# Editing a minibinder against a Burkholderiales copper chaperone

The target was a copper chaperone from Burkholderiales.

Target sequence: MTIGSEIHVKVRDLTGPQCVERLTQAIQKLDPSALVQFDLQQGFVDVVTTQPEKAVFMAIEEQGFHWRM

Starting binder sequence: SERAALREQLAFAQRNAVKWFRALGMRDALAVVDLMMRDGAPGAERRIRETAAALSPDHRLVFRFHVRTLRRDLEELQ

The predicted pose of the binder on its target:
């Protein structure tokens, strides 16, 4: 198993368990070994992946979320 | 409410940790999750250190990622 680098990204309107599950599934479809965690209070997603940051950002956008670094 | 959101966040963190530890065969890490949920992060710190020390580098990174998340969420609910 290969562990990549950590991405810390702010995501607008990150609310509720459906958002958490949708984003996790989208990111893990991109990288099945990705580690994903959430800070719903501050609206951040943390991702550890070997994939480029841009691929993660695109996966977030495809789920209908807006992101910022 | 903020506490309801924190409880949902903790529940996700727990399920996510269990999913990964189970998939990787990390039995001692599963026991750490149970201990953290029962006794809080401070009550589990010795077991966290011992478990981390026994893990391979790759499994240790996964373990520390999930423990860090659980510690944060448990502390926010206090």

All structures and all shifts in binding described here were computed, and none was checked by experiment.

## Tryptophan 20 to threonine and phenylalanine 65 to serine

Changing the binder's tryptophan 20 to threonine and phenylalanine 65 to serine gave a mutant that ranked lower than the start, which remained the running best. Trp20, on helix 1, had rested against target Ser33 and Leu35, while Phe65, on helix 4, had covered target Leu35, Val36, Gln37 and Val48. The mutant could not be placed reliably. Small polar side chains probably left this largely nonpolar patch uncovered, though neither edit could be blamed alone.

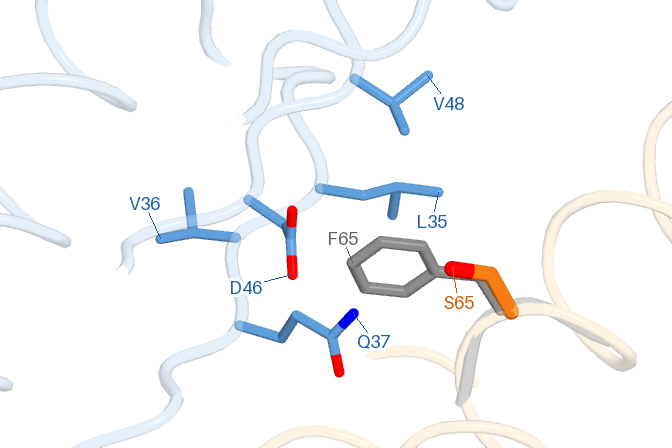
Phenylalanine 65 to serine, overlaid on the earlier pose, with the old side chain gray, the new one orange, and target Leu35, Val36, Gln37 and Val48 blue. These views use one predicted model apiece and draw its polar contacts as dashes; some don't hold up in repeat predictions, and the text doesn't count them.

## Leucine 61 to phenylalanine

Editing leucine 61 to phenylalanine was predicted to improve binding, and this mutant became the running best. From helix 4, the leucine had reached only target Ile3, whereas the ring also met Leu35 and Val48. Elsewhere, binder Arg15 gained a salt bridge to target Glu21, and binder Val62 lost touch with target Leu35. With several contacts shifting together, the gain could not be assigned simply to the ring's reach.

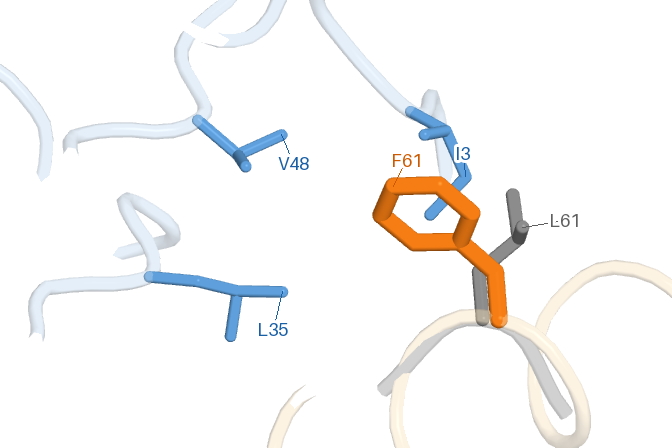
Leucine 61 to phenylalanine, beside target Ile3, Leu35 and Val48.

## Arginine 68 to glutamate

The mutant taking arginine 68 to glutamate scored far below the running best. Arg68, on helix 4, had formed a salt bridge with Glu6 on a target strand, and no dependable pose emerged after the edit. Reversing the charge presumably turned an attraction into a repulsion between two carboxylates.

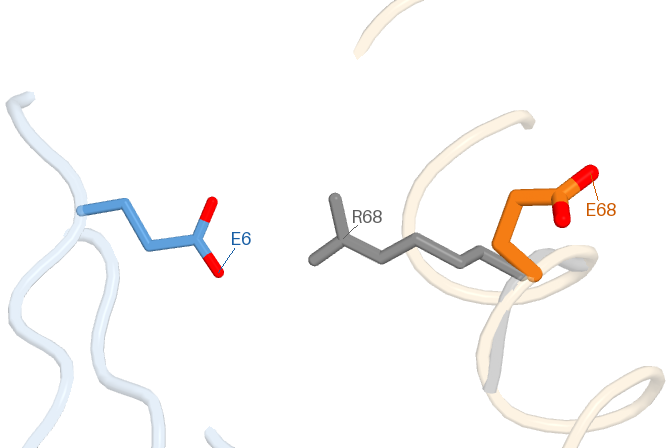
Arginine 68 to glutamate, overlaid on the earlier pose near target Glu6.

## Arginine 72 to tryptophan

By the model, changing arginine 72 to tryptophan made the design far less likely to bind. This helix 4 arginine had hydrogen-bonded to the backbone of target Phe38 and lain against Asp39. The mutant's placement was uncertain, but a broad, rigid indole may have fitted poorly where a flexible chain had approached the strand.

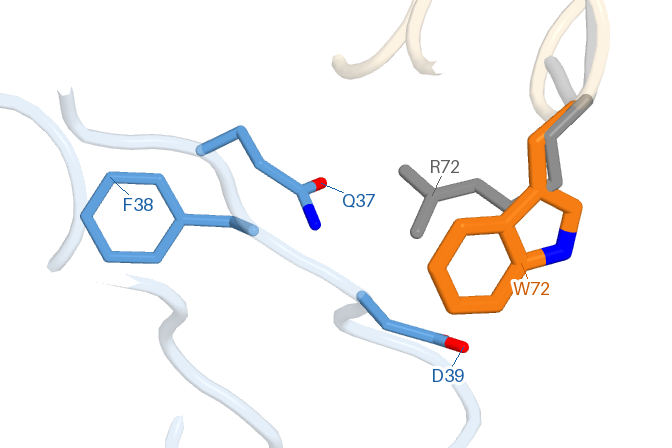
Arginine 72 to tryptophan, superimposed on the earlier pose with target Gln37, Phe38 and Asp39.

## Arginine 72 to alanine

Editing arginine 72 to alanine also ranked far worse than the running best, and yielded no convincing complex. A methyl group could hardly crowd the site, so excess bulk was not a general explanation. More likely, losing the contacts with target Phe38 and Asp39 was costly because nothing else in this design made up for them.

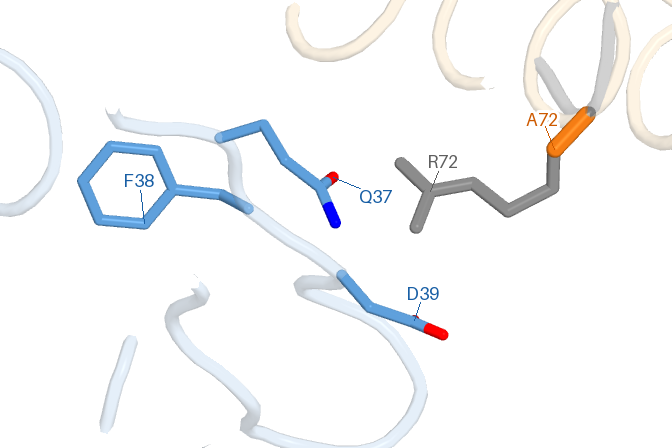
Arginine 72 to alanine, set on the earlier pose beside target Gln37, Phe38 and Asp39.

## Arginine 72 to serine

A change of arginine 72 to serine was predicted to impair binding severely, so the arginine stayed. Again the binder found no well-defined position. Serine can donate a hydrogen bond, but its hydroxyl probably sat too close to the helix to reach the backbone of target Phe38 or to cover Asp39.

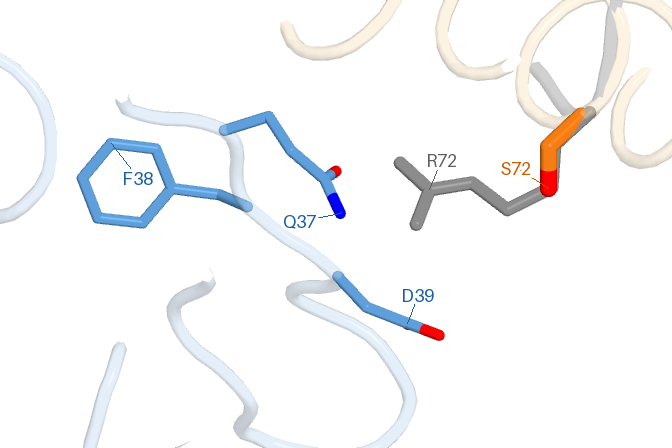
Arginine 72 to serine, overlaid on the earlier pose opposite target Gln37, Phe38 and Asp39.

## Leucine 6 to threonine and tryptophan 20 to tyrosine

The mutant combining leucine 6 to threonine with tryptophan 20 to tyrosine ranked far lower than the running best. On helix 1, Leu6 had leaned on target Gln41, and Trp20 on target Ser33 and Leu35. The new pose was too uncertain to interpret. Both edits removed nonpolar surface and may have loosened the helix at separate points, but their shares could not be separated here.

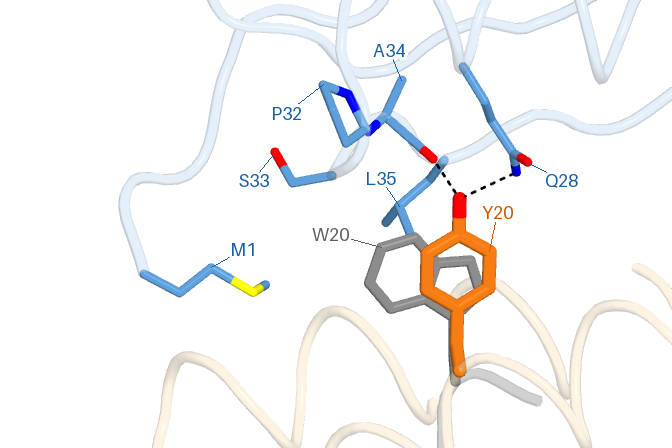
Tryptophan 20 to tyrosine, near target Met1, Ser33, Ala34 and Leu35.

## Glutamate 8 to tryptophan

Changing glutamate 8 to tryptophan produced a mutant that scored far above the running best and replaced it. The glutamate, on helix 1, had only grazed target Gly16 and Pro17. The indole settled against Pro17 and Val20 on the target's helix, a nonpolar surface that probably suited a flat ring much better than a carboxylate.

Binder Asn16, Asp58 and Phe65 also picked up contacts with target Gln37, Ile3 and Asp46, respectively. Binder Phe12 drew away from target Thr24, and binder Arg15 lost its salt bridge to target Glu21.

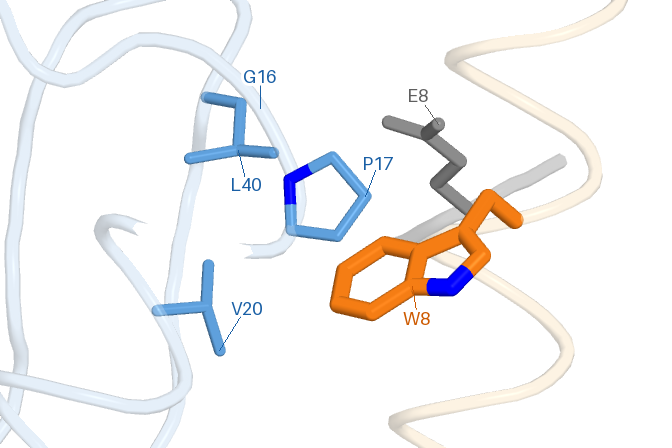
Glutamate 8 to tryptophan, with target Gly16, Pro17, Val20 and Leu40.

## Tryptophan 20 to tyrosine

Made alone, the edit of tryptophan 20 to tyrosine ranked far worse than the new running best. Trp20 had spanned target Met1, Ser33 and Leu35. Tyrosine kept Leu35, touched Ala34 and hydrogen-bonded to its backbone, but gave up Met1 and Ser33. Binder Trp8, Ala13 and Val62 gained contacts with target Leu40, Gln37 and Leu35, respectively. Apparently the larger ring's fit mattered more than all these additions.

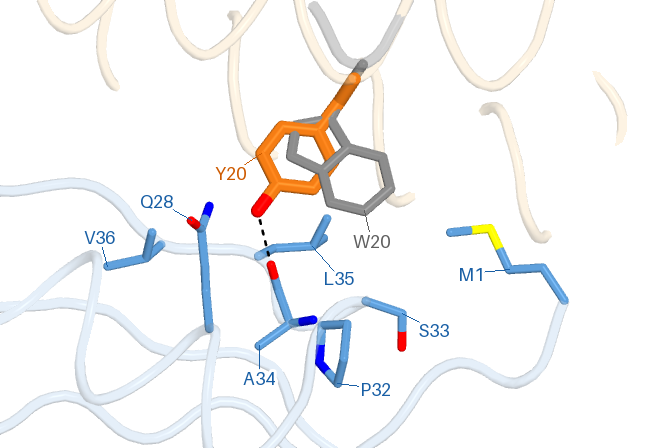
Tryptophan 20 to tyrosine, among target Met1, Ser33, Ala34, Leu35 and Val36.

## Phenylalanine 61 to isoleucine

Editing phenylalanine 61 to isoleucine left the ranking about the same, and Phe61 was retained. Isoleucine held on to target Ile3 but lost Leu35 and Val48, while binder Val62 regained Leu35. The ring's extra contacts thus seemed dispensable in this background. The contacts did not explain why isoleucine matched phenylalanine when leucine had not.

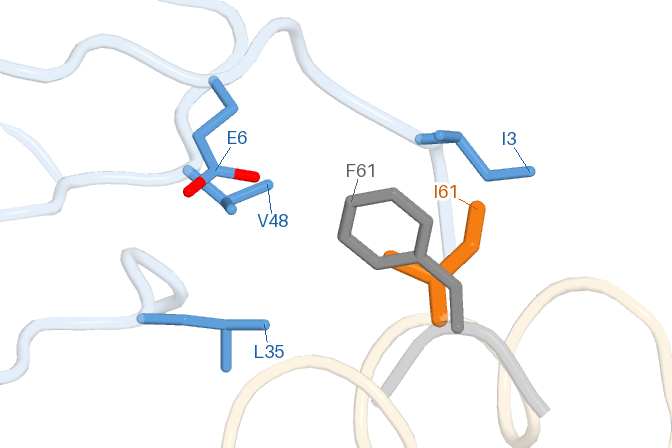
Phenylalanine 61 to isoleucine, facing target Ile3, Glu6, Leu35 and Val48.

## Threonine 69 to histidine and glutamate 76 to tyrosine

Together, threonine 69 to histidine and glutamate 76 to tyrosine made the design more likely to bind, by the model, and both helix 4 edits were carried forward. Thr69 had touched target Gln37; histidine kept that contact and reached target Asp46, forming a hydrogen bond. Glu76 had put a negative charge near target Asp39, whereas tyrosine hydrogen-bonded to that aspartate and lay against it and Gln41.

Binder Phe61 lost target Leu35, and binder Arg68 lost a salt bridge to target Asp46. Relieving repulsion and offering donors to the target's acids were both plausible benefits, but neither edit was tested alone.

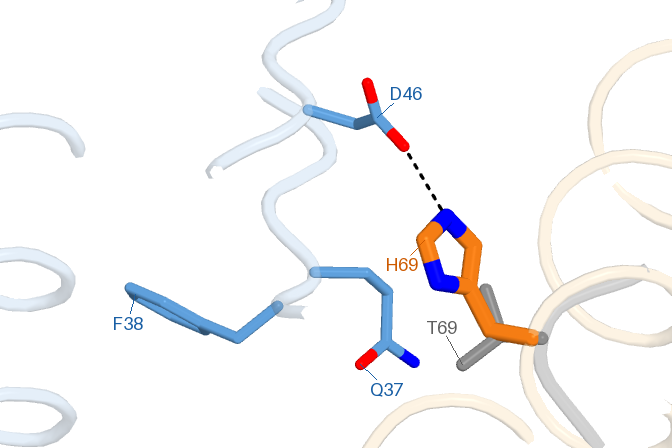
Threonine 69 to histidine, beside target Gln37, Phe38 and Asp46.

## Tryptophan 8 to methionine

The edit of tryptophan 8 to methionine scored below the running best and was dropped. Methionine still touched target Pro17 but no longer reached Val20, although binder Phe61 recovered target Leu35. Hydrophobicity alone seemed insufficient here, perhaps because a slender, flexible chain covered less of the target's helix than a ring did.

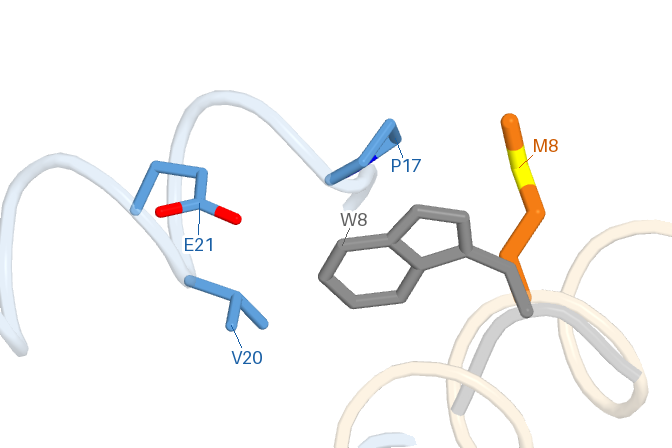
Tryptophan 8 to methionine, near target Pro17, Val20 and Glu21.

## Tryptophan 8 to tyrosine and tyrosine 76 to arginine

Pairing tryptophan 8 to tyrosine with tyrosine 76 to arginine gave a mutant that ranked about level with the running best, which stood. Tyr8 preserved the contacts with target Pro17 and Val20. Arg76 engaged the same target residues as Tyr76 had, now through a salt bridge to Asp39 and a hydrogen bond to Gln41. Binder Phe12 also met target Gln37. Both replacements looked workable, although a gain from one could have masked a loss from the other.

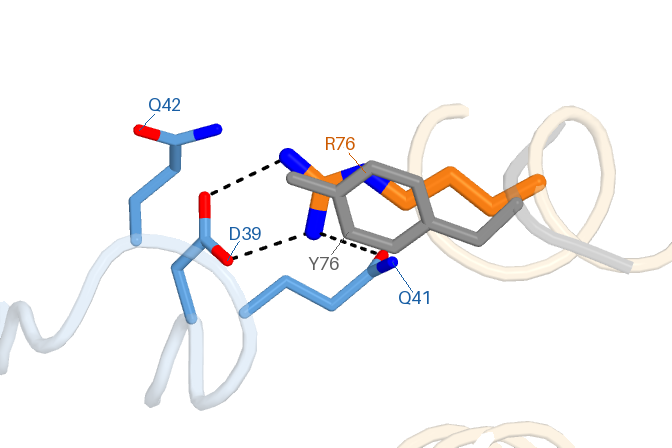
Tyrosine 76 to arginine, with target Asp39, Gln41 and Gln42.

## Asparagine 16 to glutamine

Changing asparagine 16 to glutamine ranked higher, making this mutant the running best. Asn16, on helix 1, had hydrogen-bonded to the backbone of target Val36 and touched Gln37; glutamine kept only the latter contact. Nearby, however, binder Phe12 regained target Thr24, the backbone of binder Ala13 hydrogen-bonded to target Gln37, and binder Arg15 paired again with target Glu21. The longer side chain may have let the helix seat more favorably, repaying the lost hydrogen bond through its neighbors.

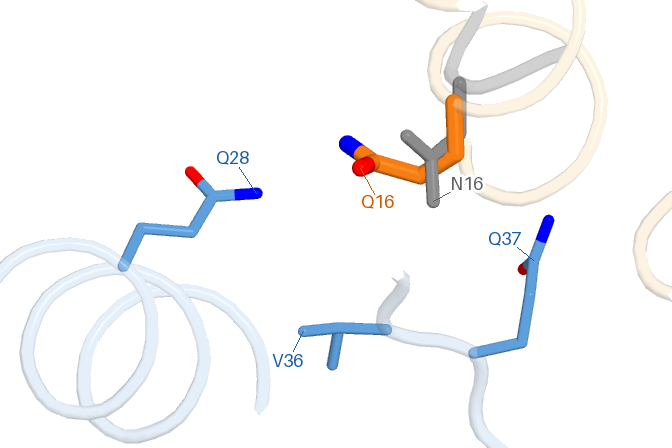
Asparagine 16 to glutamine, alongside target Gln28, Val36 and Gln37.

## Glutamate 2 to aspartate

Editing glutamate 2 to aspartate made no appreciable difference to predicted binding and was not kept. Glu2, near the start of helix 1, had merely brushed target Gln41, and the shorter aspartate had no persistent partner. A change that preserved charge at the rim probably had little to disturb.

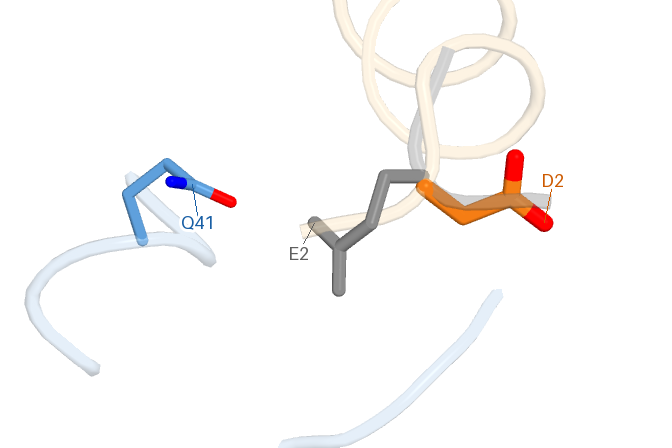
Glutamate 2 to aspartate, shown with target Gln41.

## Alanine 13 to leucine

The edit of alanine 13 to leucine was predicted to impair binding, so alanine remained on helix 1. Its backbone hydrogen bond to target Gln37 survived, leucine added side-chain contact with that residue, and binder Arg68 gained a salt bridge to target Asp46. These contacts did not account for the decline, though crowding beside the strand was one possibility.

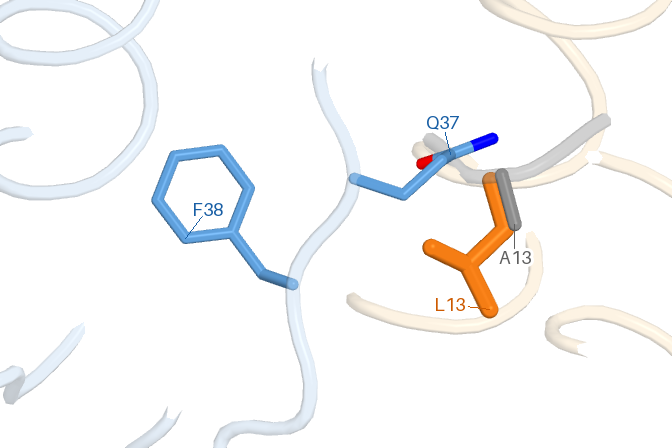
Alanine 13 to leucine, next to target Gln37 and Phe38.

## Phenylalanine 12 to leucine

With the change of phenylalanine 12 to leucine, the design scored far below the running best. The ring had extended from helix 1 to Val20 and Thr24 on the target's helix and Phe38 on its strand. Leucine only skimmed Val20 and Phe38. Binder Ala13 and Gln16 also lost their contacts with target Gln37, and binder Arg15 its bridge to target Glu21, suggesting that the ring had anchored this whole stretch.

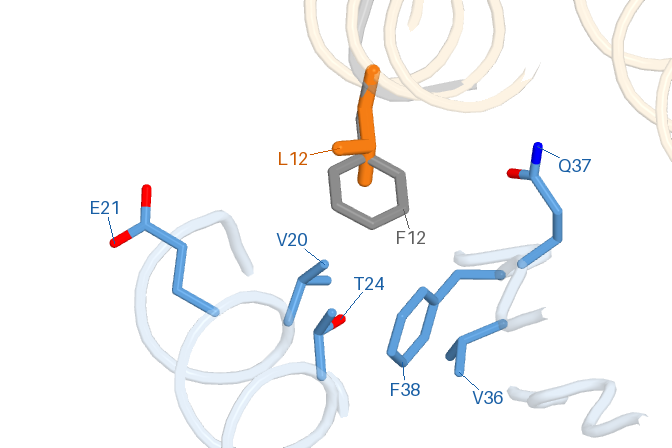
Phenylalanine 12 to leucine, among target Val20, Glu21, Thr24, Gln37 and Phe38.

## Arginine 72 to leucine

The mutant taking arginine 72 to leucine ranked about the same as the running best, and Arg72 was retained. Leucine stayed against target Asp39 but gave up the salt bridge that arginine made to it in this design, along with the hydrogen bond to the backbone of target Phe38. Binder His69 now bonded to that backbone instead. Binder Arg68 also bridged to target Asp46, while binder Gln9 lost target Asp39.

His69 may therefore have compensated in a way unavailable to the tryptophan, alanine and serine mutants, which carried Thr69. Because both background and side chain differed, leucine might also simply have fitted better.

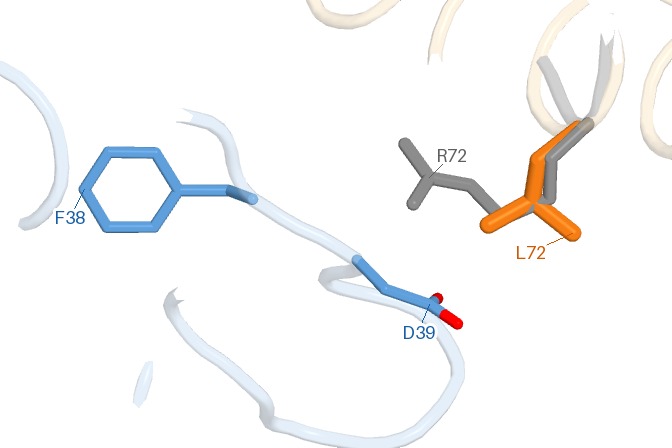
Arginine 72 to leucine, beside target Phe38 and Asp39.

## The final design and what the target wants

The best design overall was the asparagine 16 to glutamine mutant, which ranked far better than the start. It also carried glutamate 8 to tryptophan, leucine 61 to phenylalanine, threonine 69 to histidine and glutamate 76 to tyrosine.

Final binder sequence: SERAALRWQLAFAQRQAVKWFRALGMRDALAVVDLMMRDGAPGAERRIRETAAALSPDHRFVFRFHVRHLRRDLEYLQ

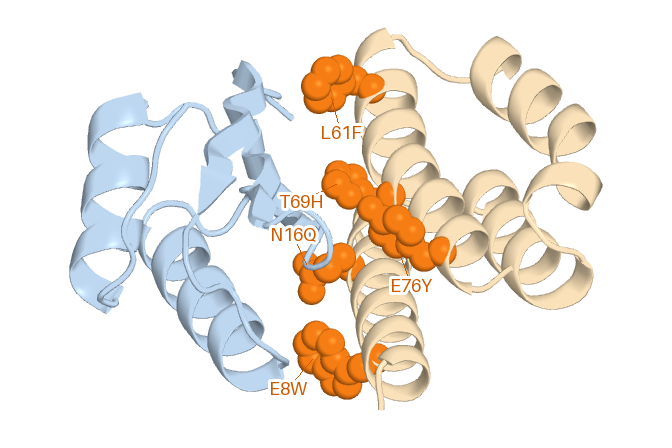
The whole final complex, with the target pale blue, the binder pale orange, and side chains that differ from the start as orange spheres.

On binder helix 1, the predictions favored large aromatic side chains: Trp8 over target Pro17 and Val20, Phe12 between the target's helix and strand, and Trp20 against target Met1, Ser33 and Leu35. Tyrosine appeared acceptable at position 8, though only in a double mutant, and fared very poorly at 20. Glutamine was preferred to asparagine at 16, and alanine to leucine at 13.

On helix 4, they favored phenylalanine or isoleucine at 61, near target Ile3. Phe65 covered the target's strands, although it was never edited alone. Farther along, the target's acidic Glu6, Asp46 and Asp39 were best met by positive charges or hydrogen-bond donors: Arg68, His69, Arg72, and tyrosine or perhaps arginine at 76. Leucine could serve at 72 in a design that already had His69 and Tyr76.

The things to avoid, by the model, were trading the helix 1 rings for nonaromatic side chains, placing a carboxylate opposite the target's acids, and removing Arg72 with nothing else to engage the backbone of target Phe38.